Mutating a minibinder against a PadR transcription regulator

The target is a bacterial PadR N-terminal domain-containing transcription regulator: MAEIPKEMLRAQTNVILLNVLKQGDNYVYGIIKQVKEASNGEMELNEATLYTIFKRLEKDGIISSYWGDESQGGRRKYYRLTEIGHENMRLAFESWSRVDEIIENLEANKKDESNK

The starting design is a 90-residue minibinder: SRRGRRLAREAFELLLFIARKAPKVPRVRRAFTKAAILKVKYIARRFPPAVDKAEARAVLRELIRIKNELKGPDDDDDDNDNNIDDIDNN

Co-folded model of the target and the binder:
Amino acid sequence: MAEIPKEMLRAQTNVILLNVLKQGDNYVYGIIKQVKEASNGEMELNEATLYTIFKRLEKDGIISSYWGDESQGGRRKYYRLTEIGHENMRLAFESWSRVDEIIENLEANKKDESNK
Amino acid sequence: SRRGRRLAREAFELLLFIARKAPKVPRVRRAFTKAAILKVKYIARRFPPAVDKAEARAVLRELIRIKNELKGPDDDDDDNDNNIDDIDNN
């Protein structure tokens, strides 16, 4: 019944966004759509939250932005991890990925026990 | 199970490593540390047989300590993630 507090979900947002950008450059509405689809509608990111986070990450040199093609009636502002961003976070991304693998293994173990 | 307990302990060790060492920029490391707190709570709530609750609380205490040490002047004061007892609730 009790869910993770909204402030704790925001804490995950930074990591989710960085992981999305690790996989490829993206724009705000594309990121919101991608996260909503990947979470089966359970995670709807707020546009203002993304801009706030991206402003800080850009100030730190972790991400940068550029204007993309004029598809869909206008230019979209794309964000990317910089070389400094990739290097600064390499071990964190590797460790985080391993934690996610562990969670998948825990899920599989739980399902096997309940099916037997 | 023994396998589940070993896996959960490995996850906790990796989350502590991230908070202590991994991202070099303090604001980014603080963001990962806050997310790590969520992961510990999630694992403890989702896989109770795999998790020693005393160990999970000790890990949460340390992560919260690190998060607060990494707080900069622009960071929000967020006391809700300091509650280590909420892993007992569903």
């Amino acid at each position: 019944m009790a869910e993770i507090p909204k402030e704790m979900l925001r804490a995950q947002t930074n990591v989710i966004l960085l992981n999305v950008l690790k996989q490829g450059d993206n724009y705000v509405y594309g990121i919101i759509k991608q996260v909503k689809e990947a979470s089966n509608g359970e995670m709807e990111l707020n546009e203002a939250t993304l801009y706030t986070i991206f402003k800080r990450l850009e100030k730190d040199g972790i991400i940068s932005s550029y204007w993309g093609d004029e598809s869909q009636g206008g230019r979209r502002k794309y964000y990317r991890l910089t070389e400094i961003g990739h290097e600064n976070m390499r071990l964190a991304f590797e460790s985080w990925s391993r934690v996610d693998e562990i969670i998948e293994n825990l899920e599989a173990n739980k399902k096997d026990e309940s099916n037997k | 199970s023994r396998r589940g307990r070993r896996l959960a302990r490995e996850a906790f060790e990796l989350l502590l490593f991230i908070a202590r060492k991994a991202p070099k920029v303090p604001r980014v490391r603080r963001a990962f540390t806050k997310a790590a707190i969520l992961k510990v709570k999630y694992i403890a709530r989702r896989f109770p047989p795999a998790v020693d609750k005393a160990e999970a609380r000790a890990v949460l205490r340390e992560l919260i300590r690190i998060k607060n040490e990494l707080k900069g002047p622009d960071d929000d004061d967020d006391d809700n993630d300091n509650n280590i007892d909420d892993i007992d609730n569903n």

The site is almost entirely helical. Binder helix 1 lies along target residues Leu91 to Leu106, while helix 2 meets target Trp96 and Ile103, the stretch from Met8 to Val15, and the area around Asp60. All structures and effects here are computational, with each verdict coming from a predicted complex and not from an assay. Every mutation is in the binder, and each mutant is compared with its parent, the best design so far.

Pro23→Val/Val28→Trp changes a loop residue resting on target Ala92 and a helix 2 residue resting on target Met89. The predicted verdict is beneficial, and this mutant becomes the parent. Trp28 reaches target Asn14, Arg56 and Leu57 as well as Met89, and hydrogen bonds to Asp60. Val23 only grazes target Asn88 and Ala92, and binder Lys24 loses its backbone hydrogen bond to Asn88. The indole probably fills space that valine left empty, although neither mutation is tested alone.

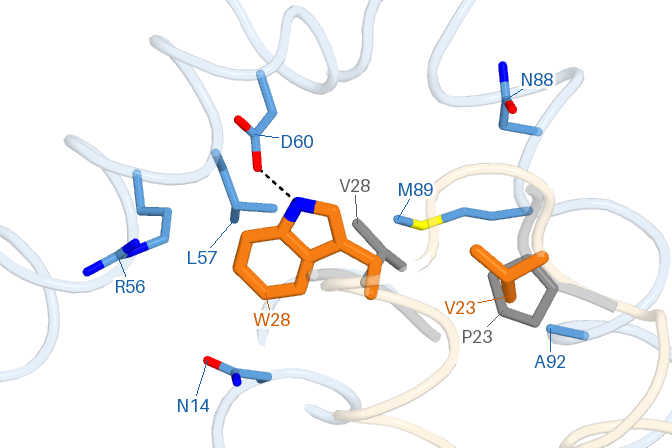
Pro23→Val/Val28→Trp near target Asn14, Arg56, Asp60, Met89 and Ala92, with old side chains gray, new ones orange and target residues blue. The close-ups each come from a single predicted structure, whose polar contacts are dashed; the text goes by what most predictions agree on, which may be fewer bonds.

Phe47→Tyr adds a hydroxyl to a loop ring lying against target Ile103, Leu106, Glu107 and Lys110. In this binder, the mutation is not expected to alter binding appreciably, and the parent stays. Tyr47 keeps those contacts and hydrogen bonds to target Glu107, perhaps gaining little because water competes for the same groups.

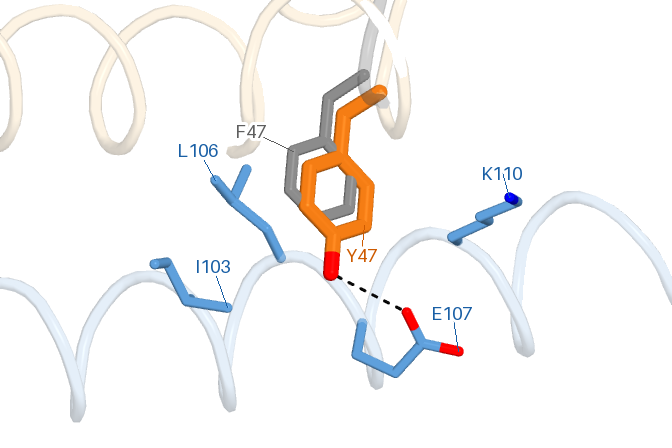
Phe47→Tyr with target Ile103, Leu106, Glu107 and Lys110.

Gly72→Leu alters a loop position with no lasting target contact. The model returns essentially unaltered binding. Leu72 also stays clear of the target, which likely explains the result.

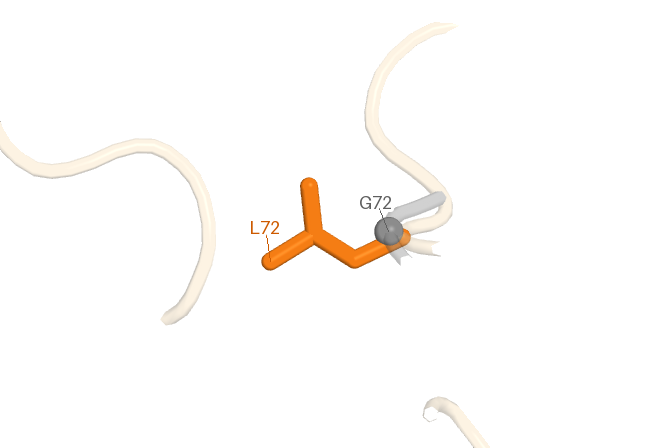
Gly72→Leu, with no target residue near enough to draw.

Lys39→Tyr replaces a helix 2 lysine that lies on target Trp96 and Ile103 and forms a salt bridge with Asp100. With it, predicted binding appears diminished. Tyr39 adds contacts with target Met8 and Val99 and hydrogen bonds to Gln12, Trp96 and Asp100, but the salt bridge is gone and binder Tyr42 leaves target Ile103. A slender, charged side chain seems to fit here better than a broad one.

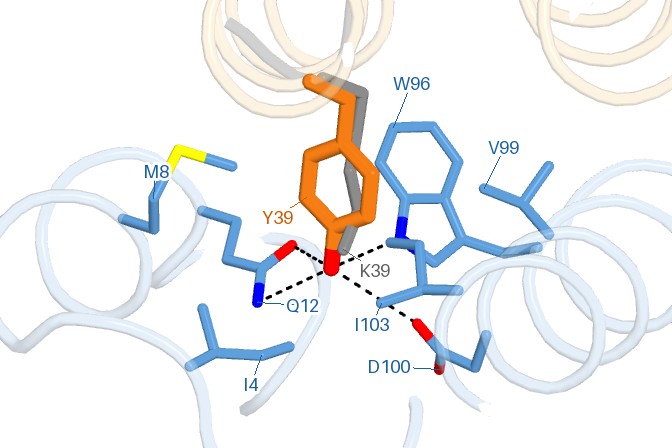
Lys39→Tyr among target Met8, Gln12, Trp96, Val99, Asp100 and Ile103.

Ala35→Glu changes a helix 2 residue nestled against target Gln12, Val15 and Trp96. The computed verdict is detrimental. Glu35 retains these neighbors, touches target Ala11 and hydrogen bonds to the backbone of Gln12. Fitting a larger, charged group into this partly nonpolar spot probably costs more than the bond returns.

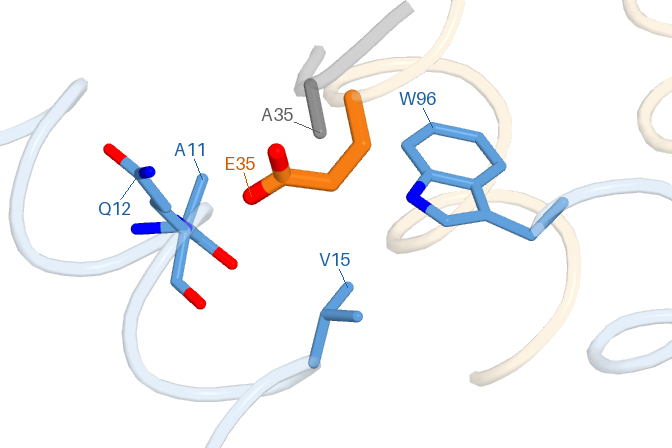
Ala35→Glu with target Ala11, Gln12, Val15 and Trp96.

Arg27→Glu reverses a helix 2 charge that pairs with target Asp60 while lying against the like-charged target Arg56. In this binder, the reversal is predicted to reduce binding. Glu27 finds a salt bridge with target Lys59 but sits close to Asp60, and binder Trp28 loses its hydrogen bond to that aspartate. Complementing target Asp60 apparently matters more than avoiding Arg56.

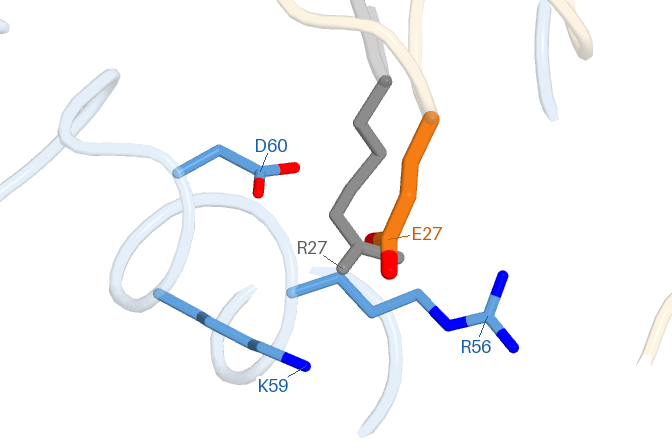
Arg27→Glu beside target Arg56, Lys59 and Asp60.

Ala11→Val/Ala35→Met enlarges two alanines, the first in helix 1 against target Ile102, the second against target Gln12, Val15 and Trp96. The model indicates impaired binding. Val11 still meets Ile102, whereas Met35 touches target Ala11 and Trp96 and gives up Gln12 and Val15. The two effects cannot be separated, but together with the glutamate result this suggests that position 35 has little spare room.

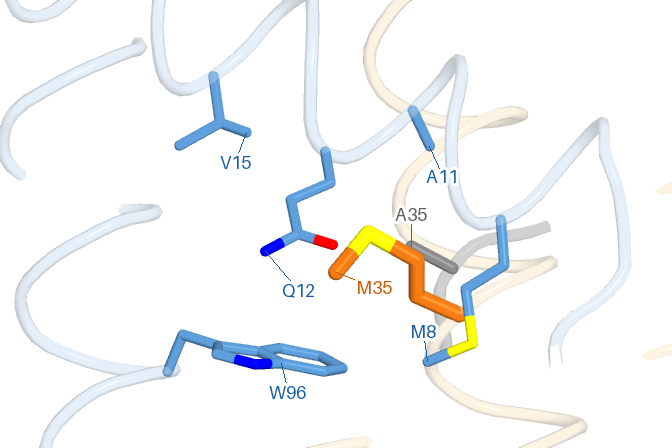
Ala35→Met with target Met8, Ala11, Gln12, Val15 and Trp96.

Leu14→Tyr replaces a helix 1 leucine in contact with target Ser95, Arg98 and Val99. In its presence, modelled binding appears weaker. Tyr14 keeps those partners and adds target Ile102, so the contacts do not explain the loss.

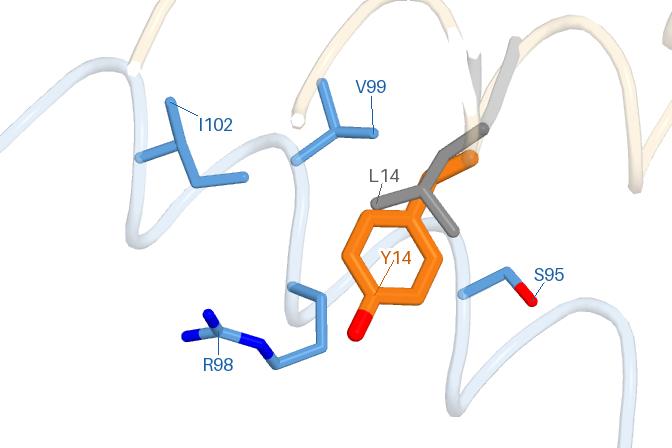
Leu14→Tyr with target Ser95, Arg98, Val99 and Ile102.

Ile18→Asn puts an amide where helix 1 leans on target Ser95 and Trp96. The predicted verdict is strongly detrimental. Asn18 hydrogen bonds to target Ser95 and the backbone of Ala92 but no longer covers Trp96, and binder Trp28 loses its bond to target Asp60. Polar bonds seem a poor substitute for hydrophobic packing against the target's tryptophan.

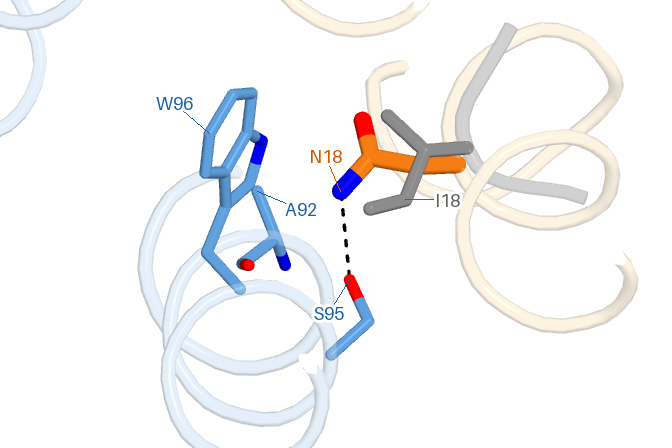
Ile18→Asn with target Ala92, Ser95 and Trp96.

Arg3→Tyr/Leu38→Thr changes a helix 1 residue that just brushes target Asn105 and a helix 2 residue lying on target Met8 and Gln12. In this binder, the pair is expected to reduce binding. Tyr3 meets target Asn109, while Thr38 holds Met8 but loses Gln12. The shorter, more polar threonine may cover this patch less well, though Tyr3 could share the blame.

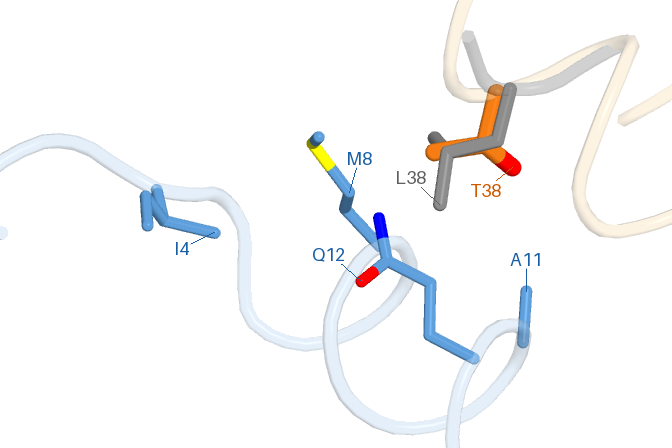
Leu38→Thr near target Ile4, Met8, Ala11 and Gln12.

Ala22→Gln/Asp78→His alters two loop residues, the alanine touching target Leu91 and Ala92, and the aspartate making no consistent contact in the parent. The model reports impaired binding. Gln22 keeps the same partners and His78 stays off the target, but binder Phe17 loses target Leu91. Added bulk at position 22 may disturb the neighboring packing, although this mutant does not isolate it.

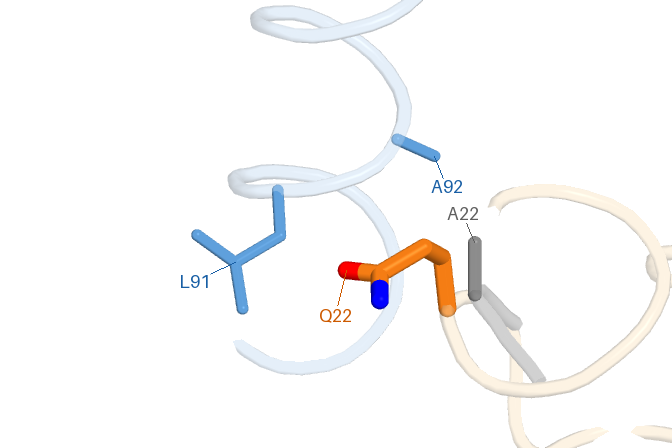
Ala22→Gln with target Leu91 and Ala92.

Pro49→Glu places a charge at a loop position that does not normally touch the target. With it, predicted binding appears largely unaffected. Glu49 comes near the like-charged target Glu113, a repulsion that solvent may screen at this edge of the site.

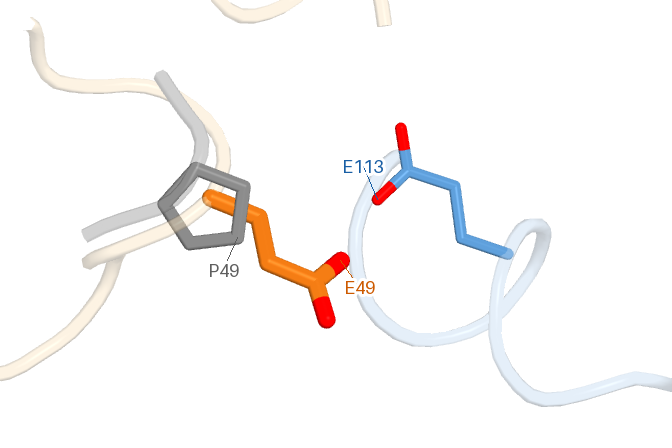
Pro49→Glu near target Glu113.

Ile37→Val/Lys39→Arg makes two conservative changes in helix 2, at an isoleucine with no regular target contact and at the lysine that meets target Trp96, Asp100 and Ile103. The computed verdict is detrimental. Val37 remains out of contact. Arg39 keeps Trp96 and the Asp100 salt bridge and hydrogen bonds to target Gln12, but loses Ile103. Val37 may contribute, yet both replacements of Lys39 suggest that its shape matters as well as its charge.

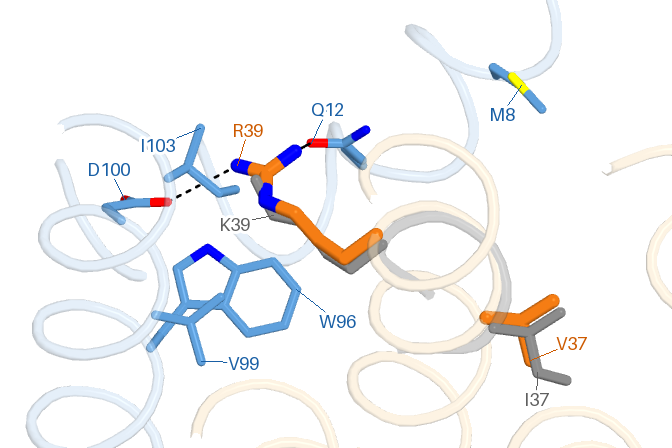
Ile37→Val/Lys39→Arg with target Gln12, Trp96, Asp100 and Ile103.

Ala36→Ile/Asp78→Tyr changes a helix 2 alanine that skims target Trp96, along with the noncontacting loop aspartate. In this binder, the pair lowers predicted binding. Ile36 now presses on Trp96 and Tyr78 finds no partner, while binder Ala35 loses Trp96 and binder Phe32 loses target Ala92. Isoleucine may wedge its neighbors away, though it is not tested alone.

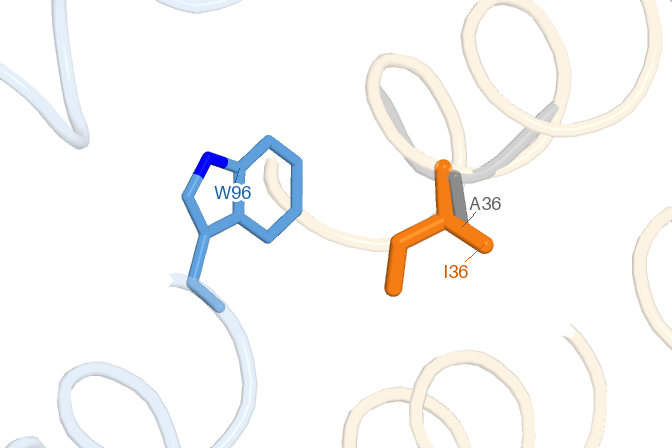
Ala36→Ile beside target Trp96.

Ala22→Ile changes only the loop alanine on target Leu91 and Ala92. The model shows severely impaired binding. Ile22 touches the same residues, but binder Trp28 loses its contact with target Arg56 and its hydrogen bond to Asp60. The local contacts do not explain so large a drop, though the glutamine and isoleucine results both fit a position that needs a small residue.

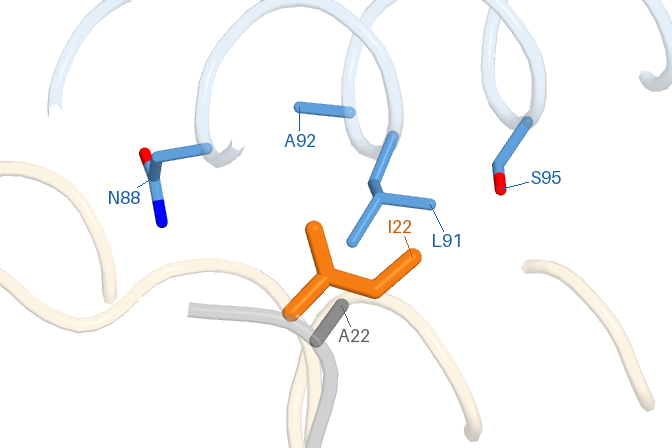
Ala22→Ile with target Asn88, Leu91, Ala92 and Ser95.

Lys24→Ser shortens a loop residue in marginal contact with target Asn88. In its presence, computed binding appears about the same. Ser24 hydrogen bonds to Asn88, another peripheral polar contact that seems to be worth little.

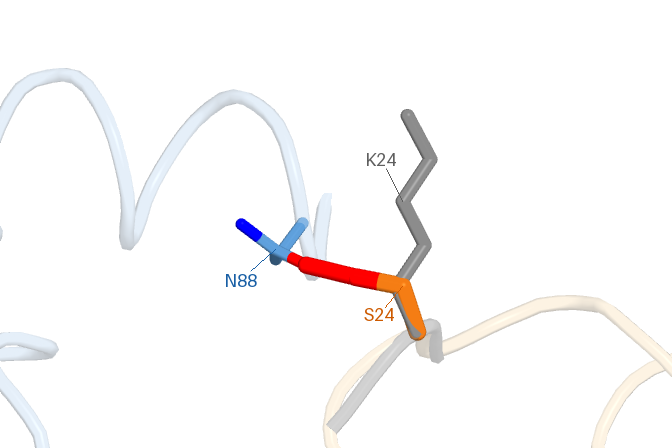
Lys24→Ser beside target Asn88.

Leu38→Tyr replaces the helix 2 leucine on target Met8 and Gln12. The predicted verdict is beneficial, and this mutant becomes the parent. Tyr38 keeps target Met8 and trades Gln12 for Ala11. A broad ring plausibly covers this nonpolar patch better, consistent with the poorer result for the mutant carrying the small threonine.

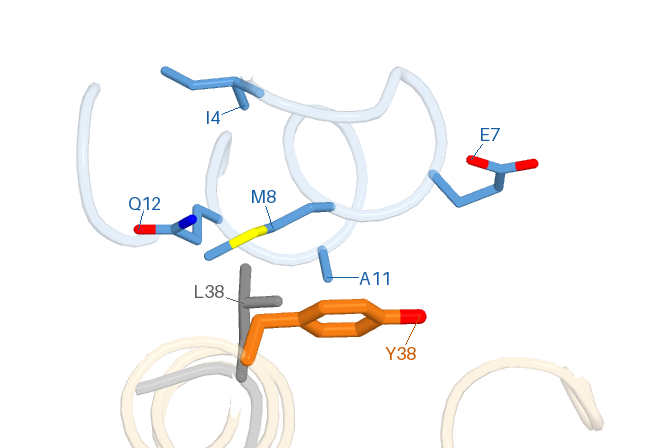
Leu38→Tyr with target Ile4, Glu7, Met8, Ala11 and Gln12.

The best design carries Pro23→Val/Val28→Trp/Leu38→Tyr, has a confidently modelled interface, and is predicted to bind far better than the start: SRRGRRLAREAFELLLFIARKAVKVPRWRRAFTKAAIYKVKYIARRFPPAVDKAEARAVLRELIRIKNELKGPDDDDDDNDNNIDDIDNN

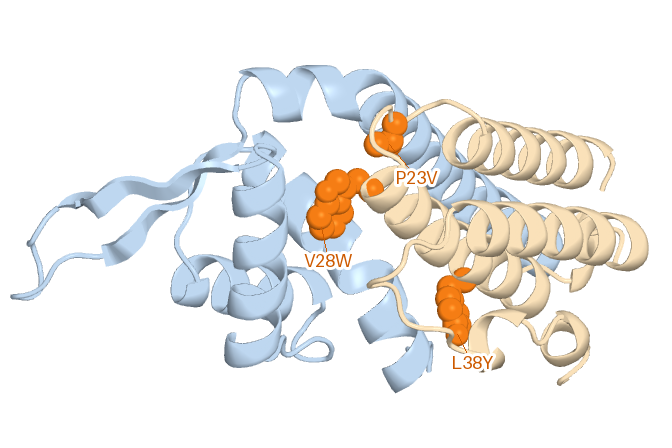
The whole final complex, with the target pale blue, the binder pale orange and side chains that differ from the start as orange spheres.

For this target, the predictions favor a hydrophobic face along the helix from Leu91 to Leu106. Binder Leu7, Leu14, Leu15, Phe17 and Ile18 supply one side, and Phe32, Tyr42, Ile43 and Phe47 the other. Among those tested, position 18 strongly prefers isoleucine to asparagine, position 14 prefers leucine to tyrosine, and position 47 accepts phenylalanine or tyrosine. Both improved mutants add a large aromatic residue to helix 2: Trp28, introduced with Val23, between target Asn14, Leu57 and Met89, and Tyr38 over target Met8 and Ala11.

The predictions also favor positive partners for the target's aspartates, with binder Arg27 at Asp60 and Lys39 at Asp100. They favor keeping alanine at binder positions 22 and 35, and less certainly at 36. They argue against crowding those positions or trading hydrophobic packing for hydrogen bonds, and they show little return from extra polar contacts at the rim or from changing loop residues away from the target.